# Substitutions in a minibinder against an SRPBCC family protein

The target was an SRPBCC family protein from Actinomycetota.

Target sequence: MPSSTFERDIQVGSPADRCWAVLTDVERVAGWVTIADEVREHEYLAKYTVVLADQFGPFSVYADIDVDVTDVEEHRFIRFTGKGKDRKGGSSIRVEATMALEEQPSGTTIAVSGKYSVLGTIATMGSSTVRQKADGILDEFFTAASEELAAA

Starting binder sequence: NLTRKEKAELLDDNFRELHALIEYFADEGNFEVANRARAALFRALEKYFRGADLKDIIQDVEDALEEFRGYL

The predicted pose of the binder on its target:
């Protein structure tokens, strides 16, 4: 299965326990990302559904992403997988991700890494276009995280 | 005359139909037709990302759909 990788980190002024509290508030974090239309929690820190809604190139994408947390260590990291299909059909999305926190004297490093794959109709736009969308999502997430978790 | 929103919706539907035809012909082993349809799809997507007039892109994709439906 072809996949693309991503890796990003930022430094914020807040301690790791505050970062954890904010970043595991999944409804709050979904509100940072424009395409995240709805979050449903089925089981805290275990299972969610995230509805993505976006105009992606010529396509109106509306996808239910089933999120499973595969590993968690409080205040340290959370690993999860996401899988879903476009409601109009013909496309599928898969993601595997780790969000990790490393506390330092001056704050915390928040690191997000993983891989994703997109198959079907949406993938016809090409890997660079899909990567630009993924990078934009990461930009929104880290911009909001920096603002909310700055020193104070 | 179609509004901009109606053109966008039509184009979304047309791209999805063309992609479905590509998959159908590939699944049937008709790779010559599948590859020609794929080339048409990629040319239309290229125009879309270069900012071509939606009316022109719609015409191109509708022409492709008419051609490739003929192989069903």
């Amino acid at each position: 299965m072809p996949s693309s990788t991503f890796e990003r980190d930022i430094q914020v002024g807040s301690p790791a326990d505050r970062c954890w509290a904010v970043l595991t508030d999944v409804e709050r974090v979904a509100g940072w990302v424009t395409i995240a239309d709805e979050v449903r929690e089925h089981e805290y820190l275990a299972k969610y559904t995230v509805v993505l809604a976006d105009q992606f190139g010529p396509f109106s994408v509306y996808a239910d992403i089933d999120v499973d947390v595969t590993d968690v260590e409080e205040h340290r990291f959370i690993r999860f997988t996401g899988k879903g299909k476009d409601r109009k059909g013909g496309s599928s999305i898969r993601v595997e991700a780790t969000m990790a926190l490393e506390e330092q004297p001056s704050g915390t490093t928040i690191a997000v890494s993983g891989k994703y794959s997109v198959l079907g109709t949406i993938a016809t736009m090409g890997s660079s276009t899909v990567r630009q969308k993924a990078d934009g999502i990461l930009d929104e997430f880290f911009t909001a995280a920096s603002e909310e978790l700055a020193a104070a | 005359n179609l509004t901009r929103k109606e053109k966008a919706e039509l184009l979304d539907d047309n791209f999805r139909e063309l992609h479905a035809l590509i998959e159908y012909f590939a699944d049937e082993g008709n790779f010559e037709v599948a590859n020609r349809a794929r080339a048409a799809l990629f040319r239309a997507l290229e125009k879309y990302f270069r900012g071509a007039d939606l009316k022109d892109i719609i015409q191109d994709v509708e022409d492709a759909l008419e051609e490739f439906r003929g192989y069903l």

All structures, and all judgments of whether binding rose, fell or held steady, were computed rather than measured.

## 1. Positions 16 and 19

Changing the binder's arginine 16 to methionine and histidine 19 to aspartate was predicted to weaken its hold on the target. On helix 1, Arg16 had formed a salt bridge with target Asp86, while His19 had hydrogen-bonded to target Thr121. The variant could not be placed reliably, but methionine's lack of charge offered one possible explanation.

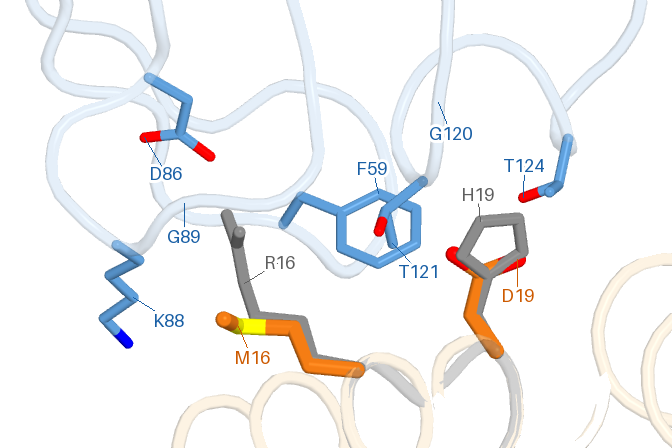
Arginine 16 to methionine and histidine 19 to aspartate on the parent's pose, with old side chains gray, new ones orange, and target residues, including Asp86 and Thr121, blue. Throughout, dashed lines are the polar contacts of just the one model drawn; some don't hold up in repeat predictions, and the text doesn't count them.

## 2. Positions 12 and 49

Substituting aspartate 12 to glutamine and phenylalanine 49 to isoleucine disfavored predicted binding. Binder Asp12 had paired with target Lys88, and Phe49, on helix 2, had rested against target Gly57 and Met125. No dependable complex emerged; either the missing charge or the shorter hydrophobic side chain could have mattered.

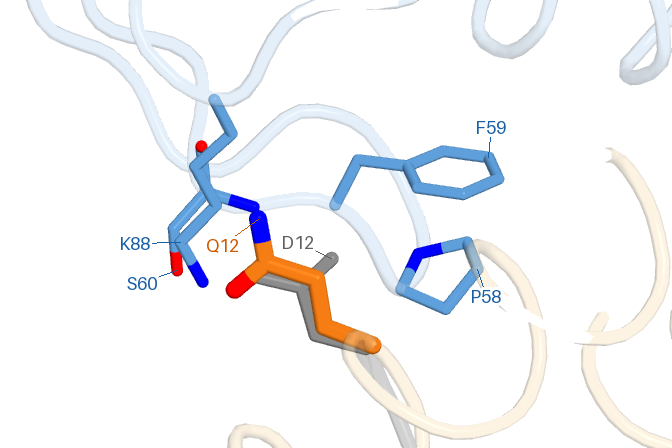
Aspartate 12 to glutamine, overlaid on the parent's pose near target Phe59, Ser60 and Lys88.

## 3. Positions 16 and 42

Introducing arginine 16 to lysine and phenylalanine 42 to tyrosine was expected to make binding weaker. Binder Arg16 had hydrogen-bonded to the target backbone at Ser60 and Gly89, and Phe42 had touched target Thr124. The new arrangement was uncertain. Lysine kept the charge but perhaps could not reproduce the bonds of arginine's branched tip.

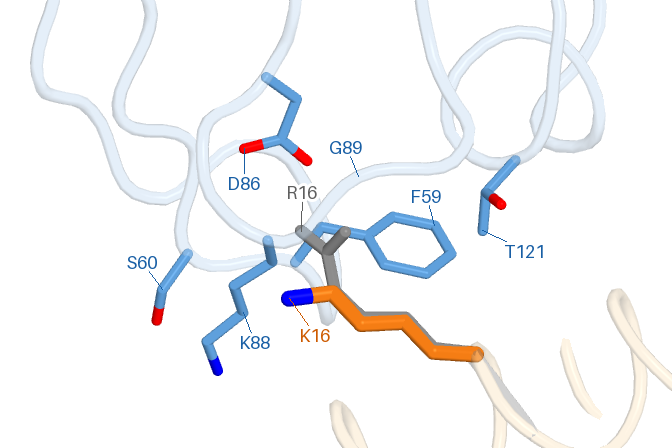
Arginine 16 to lysine, overlaid on the parent's pose near target Ser60, Asp86 and Gly89.

## 4. Positions 16 and 48

The variant with arginine 16 to glutamine and tyrosine 48 to aspartate was modelled as binding more loosely than the parent sequence. Binder Tyr48 had lain against the target loop at Gly57 and Pro58. Removing both that ring and Arg16's charge plausibly disturbed separate patches, although the resulting contacts could not be established.

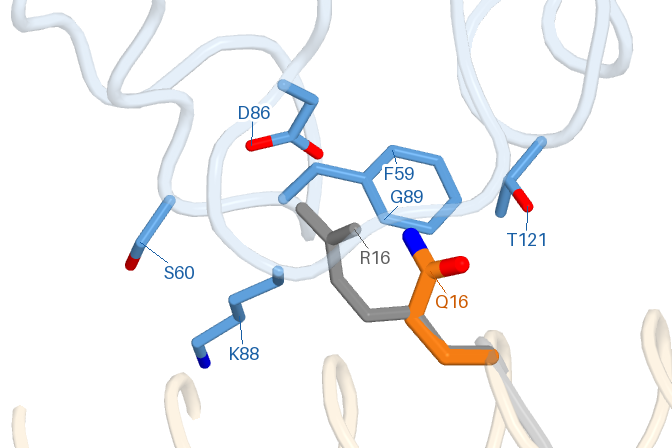
Arginine 16 to glutamine, overlaid on the parent's pose near target Phe59, Asp86 and Lys88.

## 5. Positions 42 and 48

Phenylalanine 42 to aspartate with tyrosine 48 to phenylalanine was computed to be affinity-neutral. Binder Asp42 gave up the contact with target Thr124. Phe48 still covered target Gly57 and Pro58, without tyrosine's hydrogen bond to the Gly57 backbone. Neither lost interaction therefore seemed essential. The parent sequence stayed unchanged.

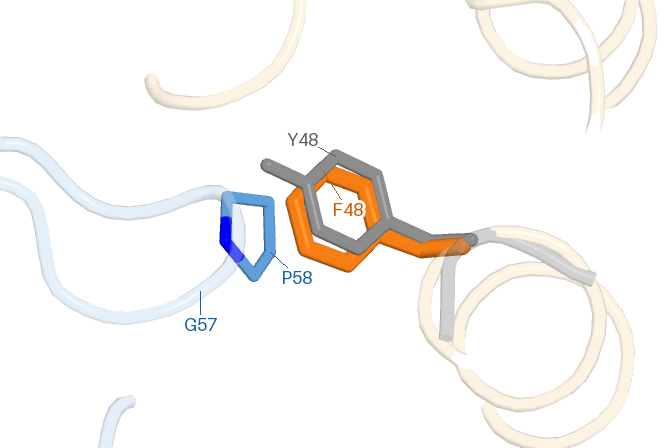
Tyrosine 48 to phenylalanine beside target Gly57 and Pro58.

## 6. Positions 45 and 49

With leucine 45 to tyrosine and phenylalanine 49 to leucine, the target was predicted to be held more weakly. Binder Leu45 had nestled among target Pro58, Thr124 and Met125, the last also touched by binder Phe49. Tyrosine may have crowded this spot, or leucine fallen short of it, but no trustworthy structure showed which.

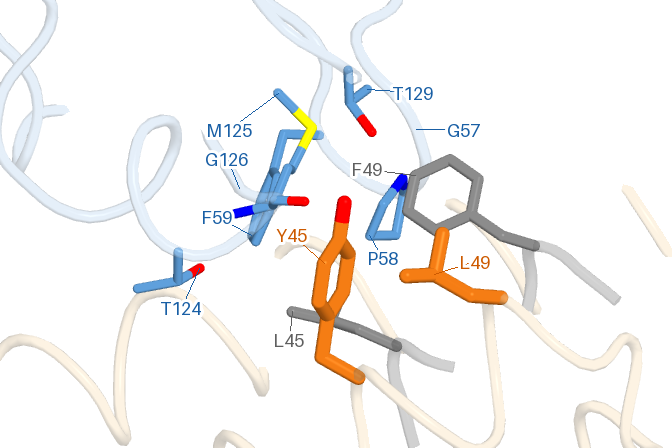
Leucine 45 to tyrosine and phenylalanine 49 to leucine near target Gly57, Pro58, Thr124 and Met125.

## 7. Positions 15 and 41

Together, phenylalanine 15 to asparagine and leucine 41 to phenylalanine disfavored modelled binding. Binder Phe15 had leaned on target Pro58 and Phe59, and Leu41 on target Thr124. The variant's placement was unclear. Polar asparagine probably suited that hydrophobic surface poorly, though added bulk at position 41 could also have contributed.

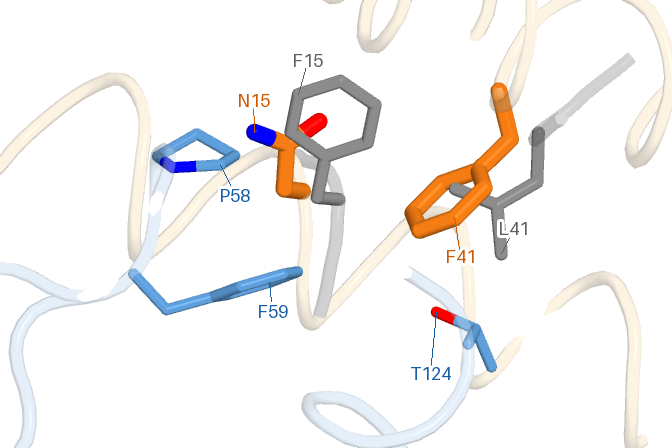
Phenylalanine 15 to asparagine and leucine 41 to phenylalanine near target Pro58, Phe59 and Thr124.

## 8. Positions 8 and 48

Adding alanine 8 to methionine and tyrosine 48 to phenylalanine was expected to make binding tighter. On binder helix 1, Ala8 had only grazed target Pro58, whereas the longer Met8 reached target Gln55. Phe48 preserved the packing against target Gly57 and Pro58. Since Phe48 had also appeared in neutral variant 5, methionine's reach was an attractive explanation, but it was not tested alone. This variant became the parent sequence.

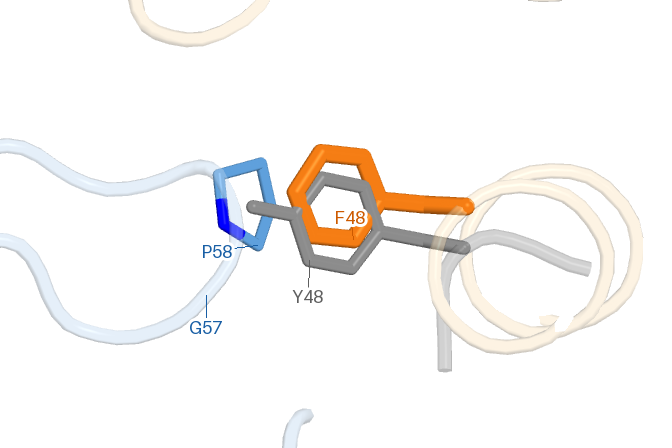
Tyrosine 48 to phenylalanine next to target Gly57 and Pro58.

## 9. Positions 15 and 62

The variant with phenylalanine 15 to leucine and glutamate 62 to glutamine was predicted to bind far more tightly than the parent sequence. Binder Leu15 retained the contacts with target Pro58 and Phe59, and binder Leu45 now reached Phe59 too. The smaller leucine may have let the surfaces settle closer. Position 62, on binder helix 3, had no persistent target contact before or after, yet removing its charge could have acted indirectly. Both substitutions joined Met8 and Phe48 in the parent sequence.

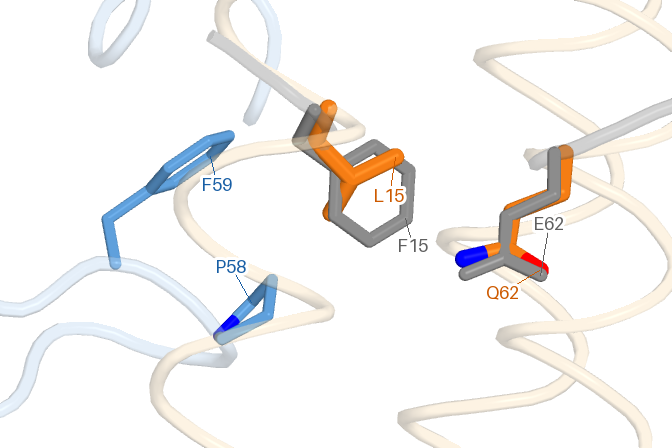
Phenylalanine 15 to leucine and glutamate 62 to glutamine, shown with target Pro58 and Phe59.

## 10. Positions 15 and 49

Leucine 15 to phenylalanine with phenylalanine 49 to leucine reduced computed affinity. The restored Phe15 still met target Pro58 and Phe59, but Leu49 lost target Gly57 and merely brushed Met125. Binder Leu11 also left target Pro58, while Asp12 gained packing on target Ser60. Thinner coverage of the target loop may have explained the decline.

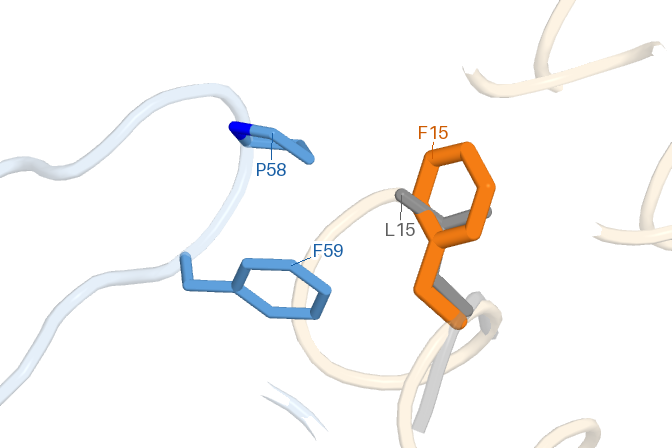
Leucine 15 to phenylalanine beside target Pro58 and Phe59.

## 11. Positions 19 and 65

With histidine 19 to tyrosine and leucine 65 to isoleucine, the target was predicted to be held about equally tightly. Like histidine, binder Tyr19 lay against target Gly120, Thr121 and Thr124, but it lacked the hydrogen bond to Thr121, suggesting that ring packing could suffice. Binder position 65 made no lasting target contact with either side chain. Neither substitution was kept.

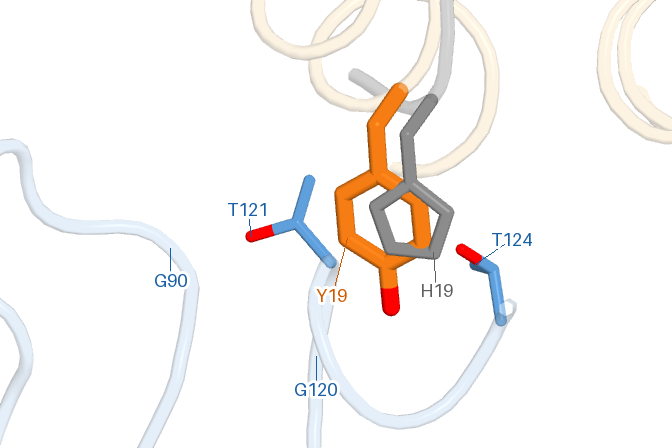
Histidine 19 to tyrosine beside target Gly120, Thr121 and Thr124.

## 12. Positions 38 and 41

Arginine 38 to phenylalanine and leucine 41 to isoleucine, both on binder helix 2, strongly disfavored predicted binding. Arg38 had made no stable target contact, and Phe38 only skimmed target Thr124, which Ile41 touched as leucine had. Binder His19 lost Thr124, while Leu45 gained target Met125. These small shifts did not explain so large a drop.

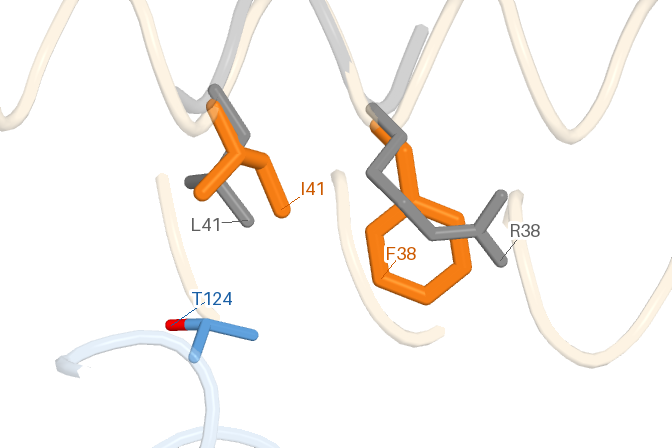
Arginine 38 to phenylalanine and leucine 41 to isoleucine, shown with target Thr124.

## 13. Positions 19 and 38

Introducing histidine 19 to tyrosine and arginine 38 to phenylalanine was expected to make binding much weaker. Binder Tyr19 packed as in neutral variant 11, and Phe38 found no consistent target partner. Suspicion thus fell on Phe38, shared with variant 12. The contacts gave no reason, though losing a charged side chain might have affected the binder itself.

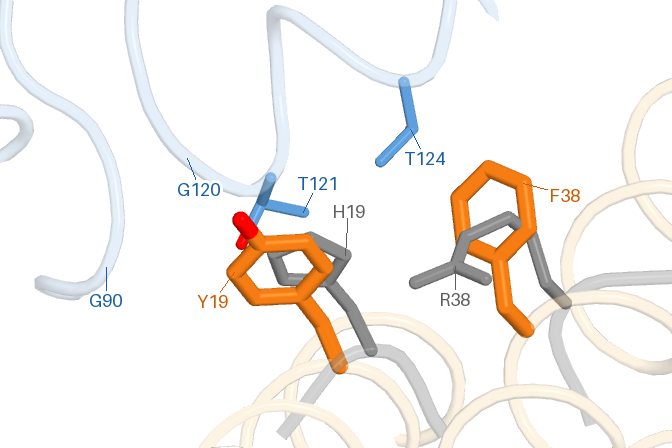
Histidine 19 to tyrosine and arginine 38 to phenylalanine, shown with target Gly120, Thr121 and Thr124.

## 14. Positions 12 and 16

The variant with aspartate 12 to serine and arginine 16 to tyrosine was modelled as a looser binder than the parent sequence. Ser12 kept the hydrogen bond to the target's Ser60 backbone, and Tyr16 formed one with target Asp86. However, these positions lost their salt bridges to target Lys88 and Asp86, and neutral contacts apparently did not compensate.

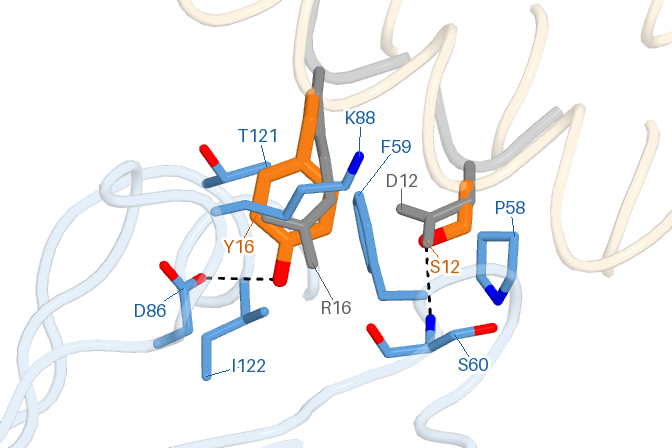
Aspartate 12 to serine and arginine 16 to tyrosine near target Ser60, Asp86 and Lys88.

## 15. Positions 11 and 12

Leucine 11 to threonine with aspartate 12 to isoleucine sharply reduced computed affinity. Binder Leu11 had offered target Pro58 a nonpolar surface, while Asp12 had supplied polar partners for target Ser60 and Lys88. Reversing that pattern probably mismatched both sites, although the new geometry remained unresolved.

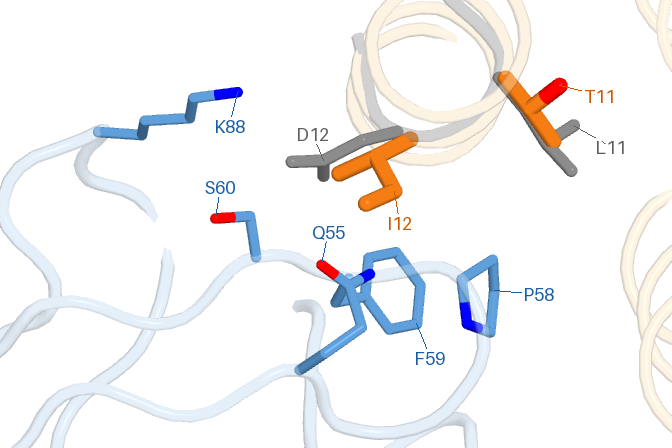
Leucine 11 to threonine and aspartate 12 to isoleucine, overlaid on the parent's pose near target Pro58, Ser60 and Lys88.

## 16. Positions 11 and 41

With leucine 11 to proline and leucine 41 to valine, the target was predicted to be held far more weakly. These leucines had touched target Pro58 and Thr124, respectively, and no convincing complex was found without them. Proline lacks the backbone hydrogen-bond donor that helices use and may have distorted helix 1, while valine offered less reach.

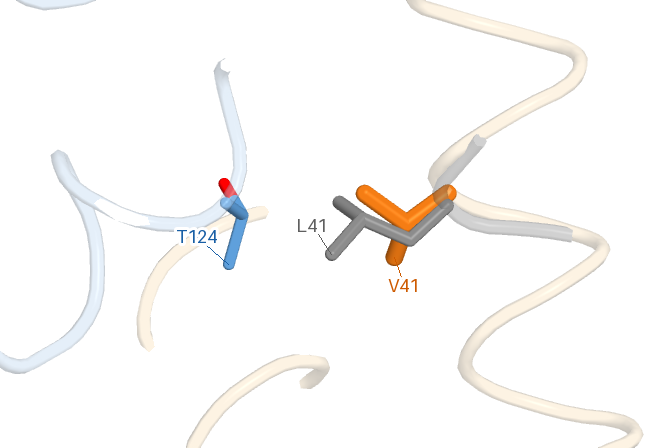
Leucine 41 to valine, overlaid on the parent's pose near target Thr124.

## 17. Positions 45 and 48

Leucine 45 to glutamine and phenylalanine 48 to methionine heavily disfavored modelled binding. Binder Leu45 had spanned target Pro58, Phe59 and Thr124, with Phe48 over target Gly57 and Pro58. The variant had no reliable placement. A polar amide and a flexible chain were plausibly poor replacements for that shaped hydrophobic surface.

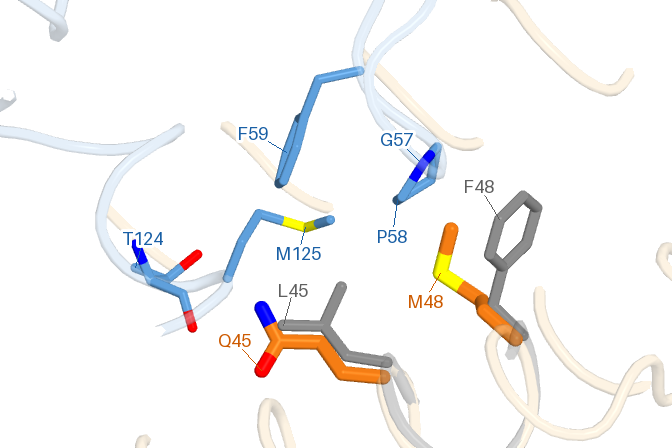
Leucine 45 to glutamine and phenylalanine 48 to methionine, overlaid on the parent's pose near target Gly57, Pro58 and Thr124.

## 18. Positions 16 and 48

Adding arginine 16 to glutamine and phenylalanine 48 to tyrosine was expected to make binding far weaker. Binder Gln16 engaged only target Thr121, abandoning arginine's contacts with target Phe59, Ser60, Asp86, Lys88 and Gly89. Tyr48 regained its hydrogen bond to the target's Gly57 backbone, which seemingly could not offset the lost network.

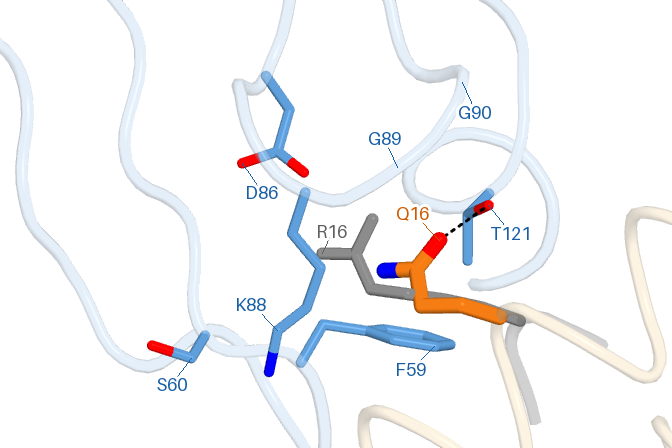
Arginine 16 to glutamine near target Phe59, Asp86, Lys88 and Thr121.

## 19. Positions 45 and 48

Leucine 45 to phenylalanine with phenylalanine 48 to glutamate greatly reduced predicted affinity. Both original binder residues had pressed against target Pro58, and their replacements could not be positioned with confidence. Phenylalanine may have been too bulky at 45, while glutamate put a charge where a flat ring had covered the target loop.

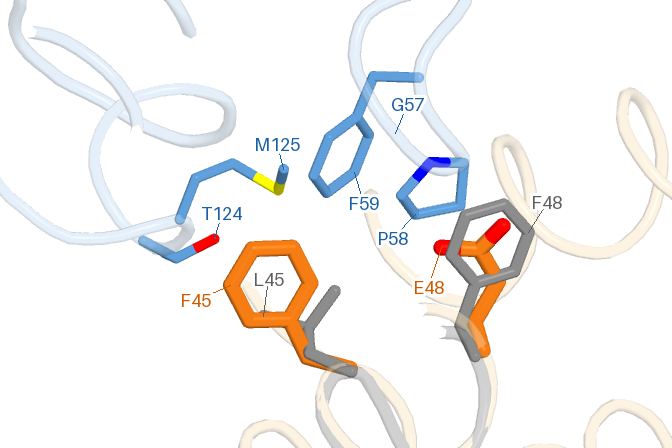
Leucine 45 to phenylalanine and phenylalanine 48 to glutamate, overlaid on the parent's pose near target Gly57, Pro58 and Thr124.

## What the predictions favored

Variant 9 was the best overall, with predicted binding far better than the start. It carried alanine 8 to methionine, phenylalanine 15 to leucine, tyrosine 48 to phenylalanine and glutamate 62 to glutamine.

Final binder sequence: NLTRKEKMELLDDNLRELHALIEYFADEGNFEVANRARAALFRALEKFFRGADLKDIIQDVQDALEEFRGYL

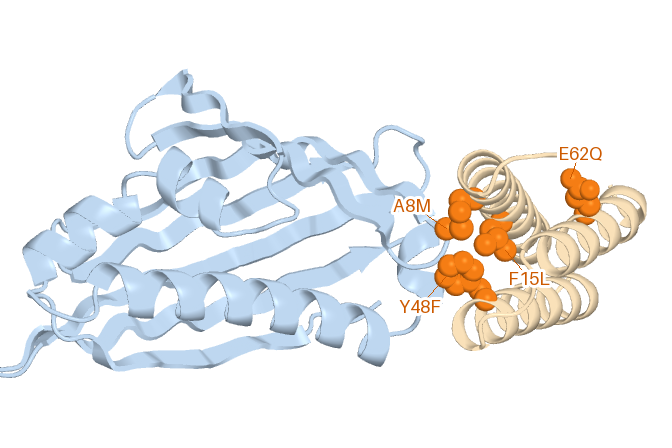
The whole final complex, with the target pale blue, the binder pale orange, and side chains that differ from the start as orange spheres.

Because substitutions came in pairs, individual preferences remained inferences. The predictions favored a fitted hydrophobic surface around target Gly57, Pro58 and Phe59: leucines at binder positions 11, 15 and 45, aromatic rings at 48 and 49, and Met8 extending to target Gln55. Alongside it, they favored complementary charges, with binder Asp12 and the untested Asp13 facing target Lys88, and Arg16 linking target Asp86 to nearby backbone. A ring at binder position 19 and leucine at 41 covered target Thr124.

The predictions argued against replacing binder Arg16 or Asp12, putting polar residues at 11, 15 or 45, enlarging Leu45, or removing the rings at 48 and 49. They also discouraged proline at 11 and phenylalanine at 38, even though Arg38 had no steady hold on the target.